# Designing a minibinder against a Bacteroidota nucleotidyltransferase domain

The site on this nucleotidyltransferase domain-containing protein from Bacteroidota is largely helical, with aromatic and aliphatic side chains lying close to acidic and basic ones. A binder has to cover the nonpolar surface without stranding nearby charges that would otherwise face water. All structures and binding effects described here were computed, and none was measured.

Target sequence: MDLISQNISQIRALCDQYHVRYLFAFGSAVRNDLKAGSDVDFLVDFESSDPIIYSDNYFALKFNLQQLFDRPIDLLEMKALSNQFIKQRIDQTKVLVYGRGN

Starting binder sequence: MSKEEKEFLELAKLAFKKRPELATPKFLKEMFSVIQSIDTEGYSLEKKVNIVLESKYRMVKLDKKYEKILKNQ

In silico complex, binder last:
Amino acid sequence: MDLISQNISQIRALCDQYHVRYLFAFGSAVRNDLKAGSDVDFLVDFESSDPIIYSDNYFALKFNLQQLFDRPIDLLEMKALSNQFIKQRIDQTKVLVYGRGN
Amino acid sequence: MSKEEKEFLELAKLAFKKRPELATPKFLKEMFSVIQSIDTEGYSLEKKVNIVLESKYRMVKLDKKYEKILKNQ
Repeated sequence: MDLISQNISQIRALCDQYHVRYLFAFGSAVRNDLKAGSDVDFLVDFESSDPIIYSDNYFALKFNLQQLFDRPIDLLEMKALSNQFIKQRIDQTKVLVYGRGN
Repeated sequence: MSKEEKEFLELAKLAFKKRPELATPKFLKEMFSVIQSIDTEGYSLEKKVNIVLESKYRMVKLDKKYEKILKNQ
């Protein structure tokens, strides 16, 4: 059982609390191939909100994920991801962790 | 490096003048990503920088509060 699956209920609770629309895991977290000190890689899309609330939610989510996994978190934002090669590679390997479909 | 990113770096250097240890390359890149993700017309770059810095300071304050609560259980 990988780290994402082991913590899925807590991850989903954090996403709900901080108004996440979508959260994906990618990289070594989805391969269950984490080494000590390795970052856990997430791609996040937050609901639109007041700029102060948005900024607070970003840092709070990152902090709480770091506490949950007891390791550094690399939290990339979908809205700021502009490099198409990196975006394509993430899209090919990412796994949906949290999402509210319409 | 874009003109906007260069302006951001100058504003960040001023904002961290008294606490330069907090202005790591990793954190500066993170701040700029958050600023780019804020979808607000009419906000100056300086205002966005201040918003993100205040969020960081609030999170540090909340973190210390939670540590005290856990220790007192």

The 73-residue binder met the target through its second and third helices and the loop between them. Each trial edited the parent sequence, meaning the best design up to that point, and was compared with it.

## 1. V52A+D63S

Both positions lay in the binder's third helix, where V52 rested against target F59 and D63 against target F63. The pair was predicted to be strongly affinity-reducing and was dropped.

The variant had no reliable pose. Shortening both side chains may have uncovered the phenylalanine rings, though the loss could not be assigned to either edit.

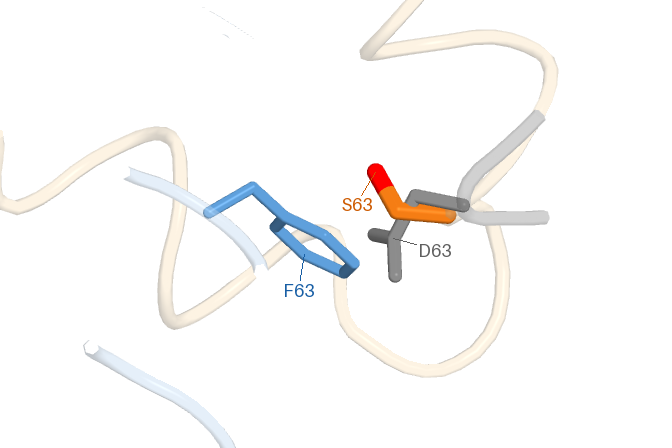
D63S beside target F63, with the old side chain in gray, the new one in orange and the target in blue. The close-ups each come from a single predicted structure, whose polar contacts are dashed; the text counts only contacts that most of the models share.

## 2. I38E

Binder I38, in the second helix, lay against target P51. The predicted interaction between the target and the I38E variant suffered badly, and isoleucine stayed.

No convincing complex emerged. A proline ring offers nothing to compensate a carboxylate for losing water, which probably made this a poor place for charge.

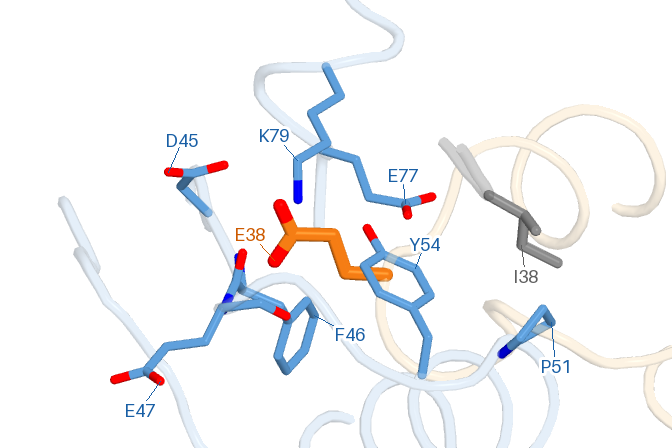
I38E overlaid on the parent pose, near target P51, Y54, E77 and K79.

## 3. E30W

In the second helix, binder E30 hydrogen-bonded to target Y58, formed a salt bridge with target K62, and leaned on both of them and on target F59. With E30W in place, predicted binding fell steeply, so the edit was discarded.

The binder could not be placed with confidence. Although its neighbours were aromatic, the rigid indole may have been too large for the available space.

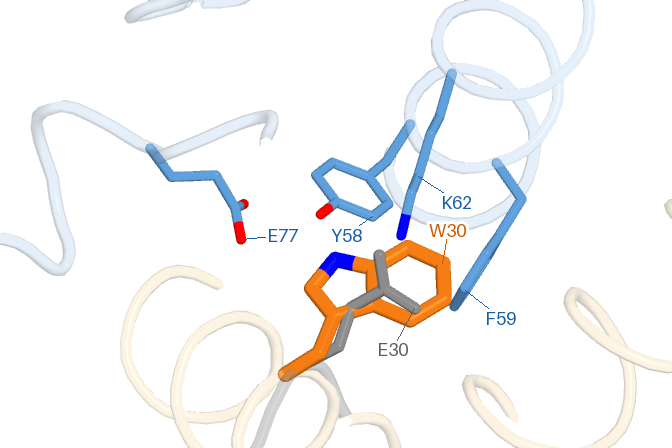
E30W overlaid on the parent pose, with target Y58, F59, K62 and E77.

## 4. S33E

Binder S33, about a turn further along, hydrogen-bonded to E77 on a strand of the target. All told, the S33E variant was predicted to bind far more weakly, and it was set aside.

Its pose was uncertain. The edit replaced a small hydrogen-bond donor with a negative charge facing another glutamate, so repulsion was a likely cause.

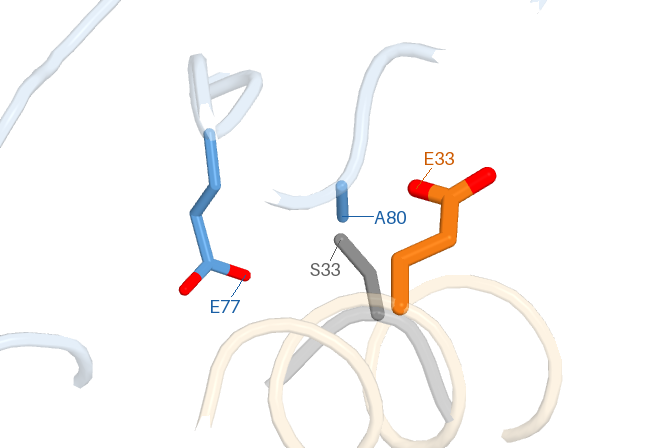
S33E overlaid on the parent pose, beside target E77 and A80.

## 5. S55N

Binder S55, in the third helix, hydrogen-bonded to the target's own S55 and to D56, including the D56 backbone, and nestled against both and target F59. The S55N variant's modelled grip was much looser than before, and serine was retained.

No dependable binding mode was found. Asparagine can also form hydrogen bonds, but its larger amide probably could not fit where the hydroxyl had.

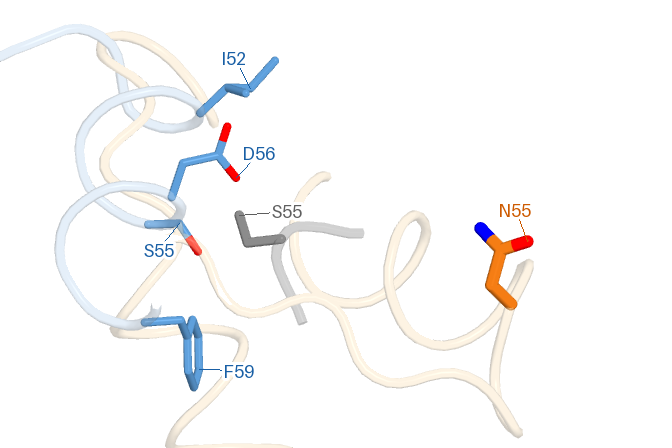
S55N overlaid on the parent pose, among target I52, S55, D56 and F59.

## 6. V52F+M59L

In the third helix, binder V52 touched target F59, while M59 stretched across target F59, A60 and F63. These edits were predicted to reduce affinity sharply and were not kept.

The complex lacked a well-defined arrangement. Both replacements were hydrophobic, which suggested a problem of shape: phenylalanine might have crowded target F59, or branched leucine might have lacked methionine's flexible reach.

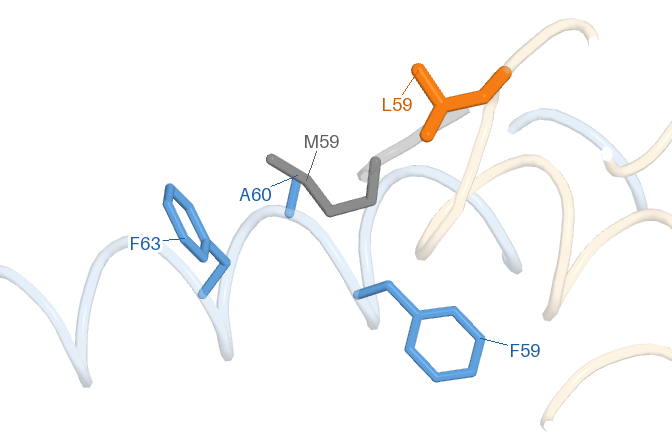
M59L overlaid on the parent pose, facing target F59, A60 and F63.

## 7. T40M

Binder T40 sat in the connecting loop, against target P51. The computed interaction was essentially unaffected by T40M, and the parent sequence stood.

M40 also lay on P51, and contacts appeared between binder S37 and target E77 and between binder I38 and target Y54. The loop seemed to have room for a longer side chain, but the added contacts brought no clear benefit.

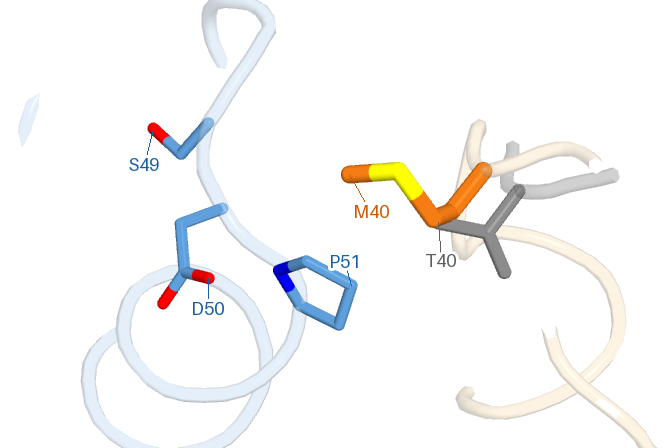
T40M beside target S49, D50 and P51.

## 8. S33P

This edit returned to binder S33, the hydrogen-bond partner of target E77. With proline in place, predicted binding dropped markedly, and the edit was rejected.

There was no trustworthy pose. Like glutamate, proline could not donate a hydrogen bond to E77, and it may also have distorted the second helix.

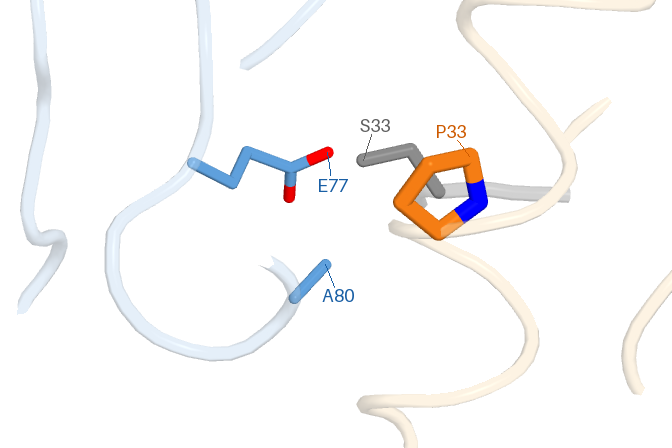
S33P overlaid on the parent pose, near target E77 and A80.

## 9. S55H

Binder S55 was tucked against target S55, D56 and F59, with hydrogen bonds to the serine and aspartate. Overall, the S55H variant was expected to bind much more weakly, and the parent sequence was unchanged.

The binder again had no settled position. Taken with asparagine, this suggested that polarity was insufficient and that the side chain also had to be small.

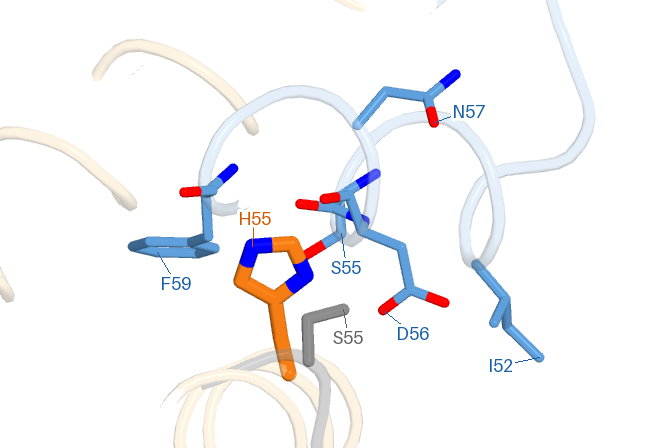
S55H overlaid on the parent pose, with target I52, S55, D56, N57 and F59.

## 10. V34F

Binder V34, in the second helix, fitted against target Y54, S55 and Y58 and made a backbone hydrogen bond with target E77. The V34F variant's predicted hold was far looser, so valine remained.

No credible docked structure resulted. A phenyl ring in so enclosed a spot could have pushed the helix away, disturbing the bonds to E77 as well.

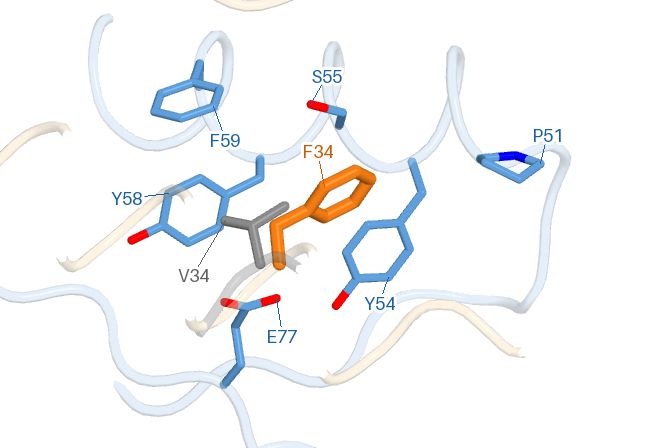
V34F overlaid on the parent pose, among target Y54, S55, Y58, F59 and E77.

## 11. Q36I+T40S

Binder Q36, in the second helix, only grazed target A80, and T40 in the loop contacted target P51. The pair was predicted to enhance affinity, and the variant became the parent sequence.

I36 settled against A80, S40 kept only a glancing contact with P51, and binder V34 gained a contact with target F59. Isoleucine plausibly suited the alanine methyl group better than a polar amide had, but neither edit was tested alone.

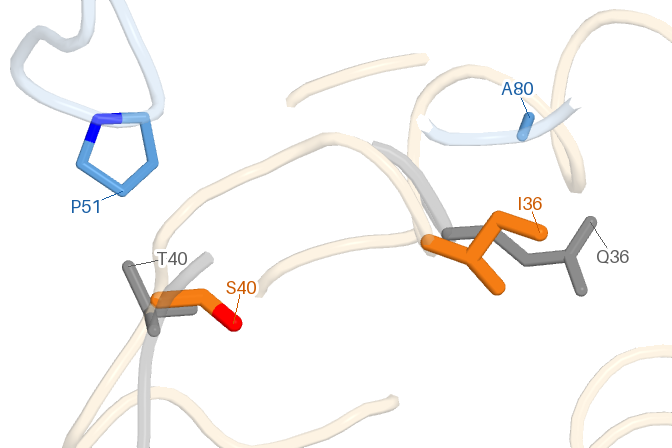
Q36I and T40S, with target A80 and P51.

## 12. K26P+E30A

In the second helix, binder K26 formed a salt bridge with target D39. Binder E30 lay against target Y58, F59 and K62, with a hydrogen bond to the tyrosine and a salt bridge to the lysine. The modelled interaction suffered heavily with these edits, and both were dropped.

P26 had no lasting contact with the target, and A30 merely brushed Y58. Lost salt bridges, lost packing and proline's effect on the helix could each have contributed.

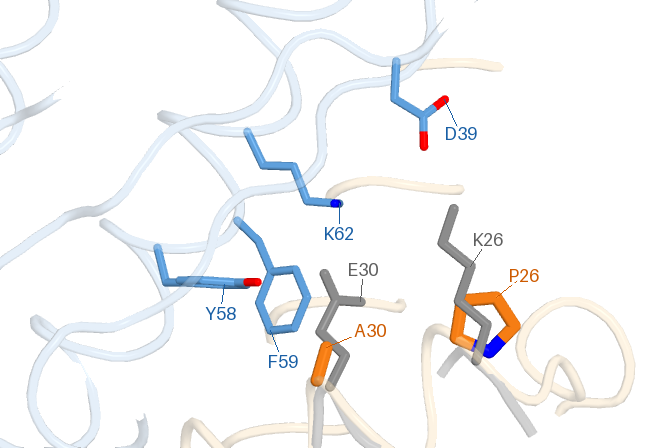
K26P and E30A, with target D39, Y58, F59 and K62.

## 13. I51L

Binder I51, in the third helix, covered target P51 and I52. With I51L in place, predicted binding stayed about level, and the edit was not adopted.

Leucine covered the same residues, which probably accepted either aliphatic shape. Elsewhere, binder S33 lost its hydrogen bond to target E77, and binder V34 lost contact with target Y54 and S55, at no evident cost. The S33 bond alone therefore seemed unlikely to explain the results at that position.

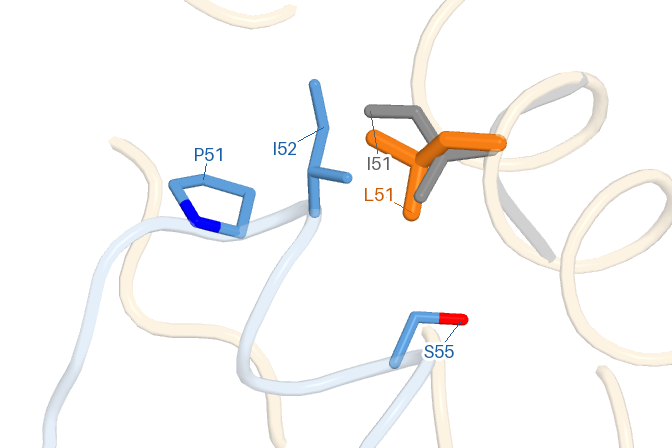
I51L against target P51, I52 and S55.

## 14. I36T

Binder I36 rested on target A80. On balance, the I36T variant was predicted to bind far more weakly, and isoleucine was kept.

The pose became unreliable. Threonine is shorter than either isoleucine or the original glutamine and is a poorer helix former, so it may have lost reach to A80 while unsettling the helix.

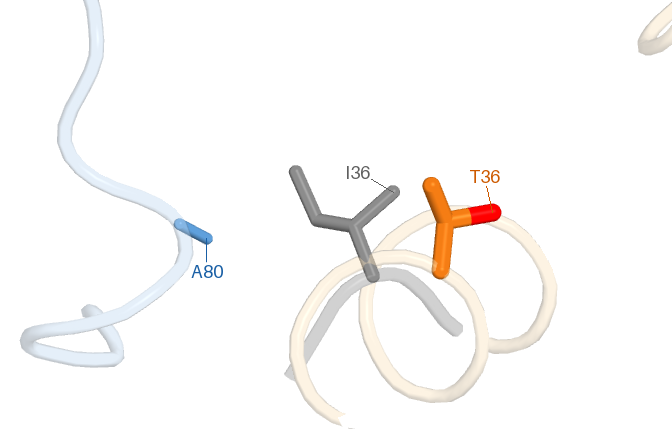
I36T beside target A80.

## 15. E30I

Binder E30 still combined packing on target Y58, F59 and K62 with a hydrogen bond to Y58 and a salt bridge to K62. The E30I variant's computed grip was tighter than before, and it took over as the parent sequence.

I30 lay against Y58 and F59 and gave up the polar bonds, while binder V34 lost contact with target S55 and F59. A medium-sized hydrocarbon may have covered the rings without the cost of partly burying a charge. That would fit tryptophan being too large and alanine possibly too small.

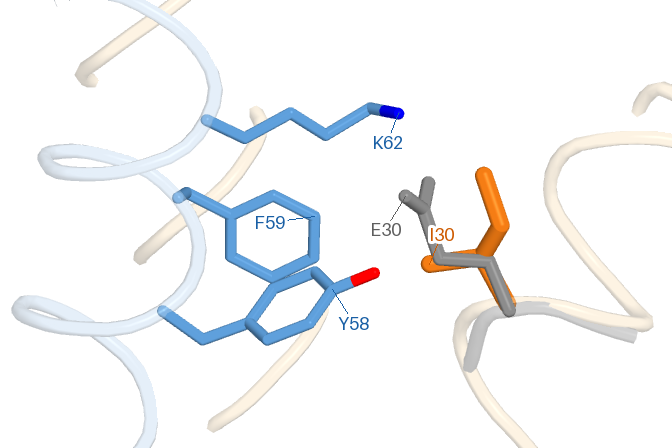
E30I with target Y58, F59 and K62.

## 16. L62K

Binder L62, in the third helix, touched target F63. L62K was predicted to be affinity-enhancing and was carried into the parent sequence.

The new lysine made no persistent contact with the target, and binder V34 regained its contact with target S55. The contacts did not readily explain the gain, though lysine may have suited a partly exposed position better than leucine.

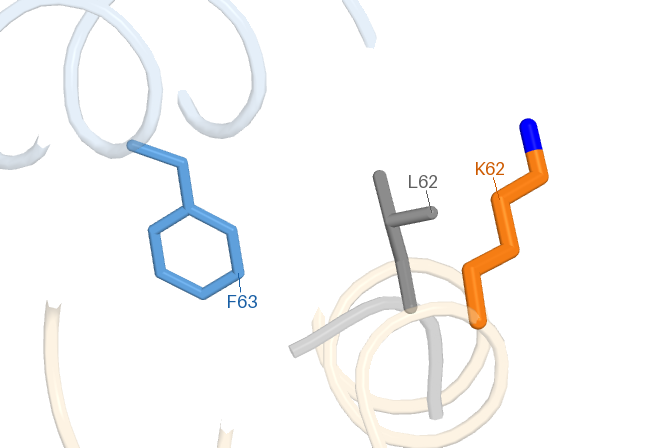
L62K near target F63.

## 17. I30E+K47E

Binder I30 lay on target Y58 and F59, whereas binder K47, in the third helix, had no regular partner on the target. The predicted interaction was largely unaffected by the pair, and the parent sequence was retained.

The restored E30 hydrogen-bonded to Y58 and bridged to target K62, while E47 stayed clear of the target. Glutamate thus remained workable at position 30. Isoleucine's earlier advantage may have depended on the surrounding sequence, or K47E may have offset its loss.

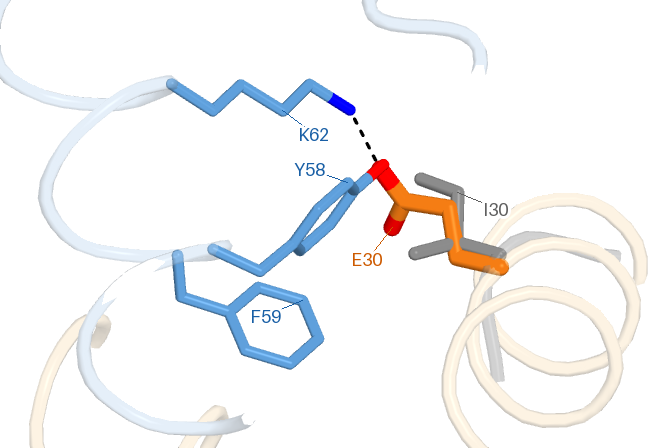
I30E with target Y58, F59 and K62.

## The resulting design

The best design came from trial 16 and carried E30I+Q36I+T40S+L62K. It had a confidently modelled interface and was predicted to bind far better than the starting design.

Final binder sequence: MSKEEKEFLELAKLAFKKRPELATPKFLKIMFSVIISIDSEGYSLEKKVNIVLESKYRMVKKDKKYEKILKNQ

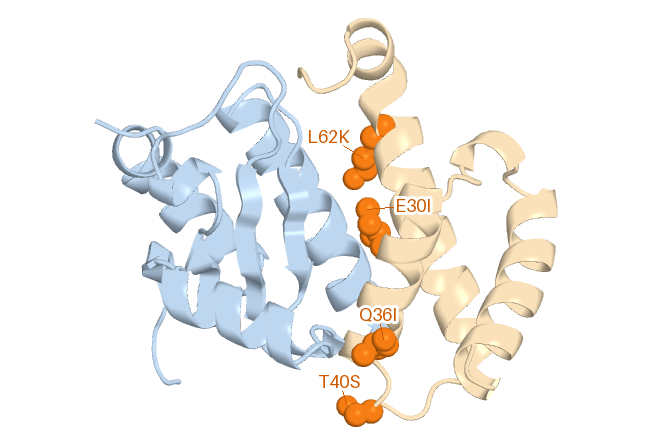
The final complex, with the target in pale blue, the binder in pale orange and side chains that differ from the start as orange spheres.

## What this target wants from a binder

The predictions favored closely fitted nonpolar side chains over the target's hydrophobic surface. Binder F27, I30, V52, K56 and M59 surrounded target F59, with M59 extending to A60 and F63. Binder V34 fitted against target Y54, S55 and Y58, binder I38, Y43 and I51 covered target P51, and binder I36 met target A80. Position 30 accepted isoleucine or glutamate, and position 51 isoleucine or leucine. Position 40 was permissive, and lysine was preferred to leucine at 62.

At the acidic residues, the models favored small hydroxyl side chains: binder S33 and S37 at target E77, and binder S55 at target D56, which also paired with binder R58. Of these, only S33 and S55 were varied.

The predictions argued against large aromatics at binder positions 30 and 34, larger side chains at 55, glutamate at 33 or 38, proline at 33 and threonine at 36. V52A+D63S, V52F+M59L and K26P+E30A were also disfavored, though only as pairs.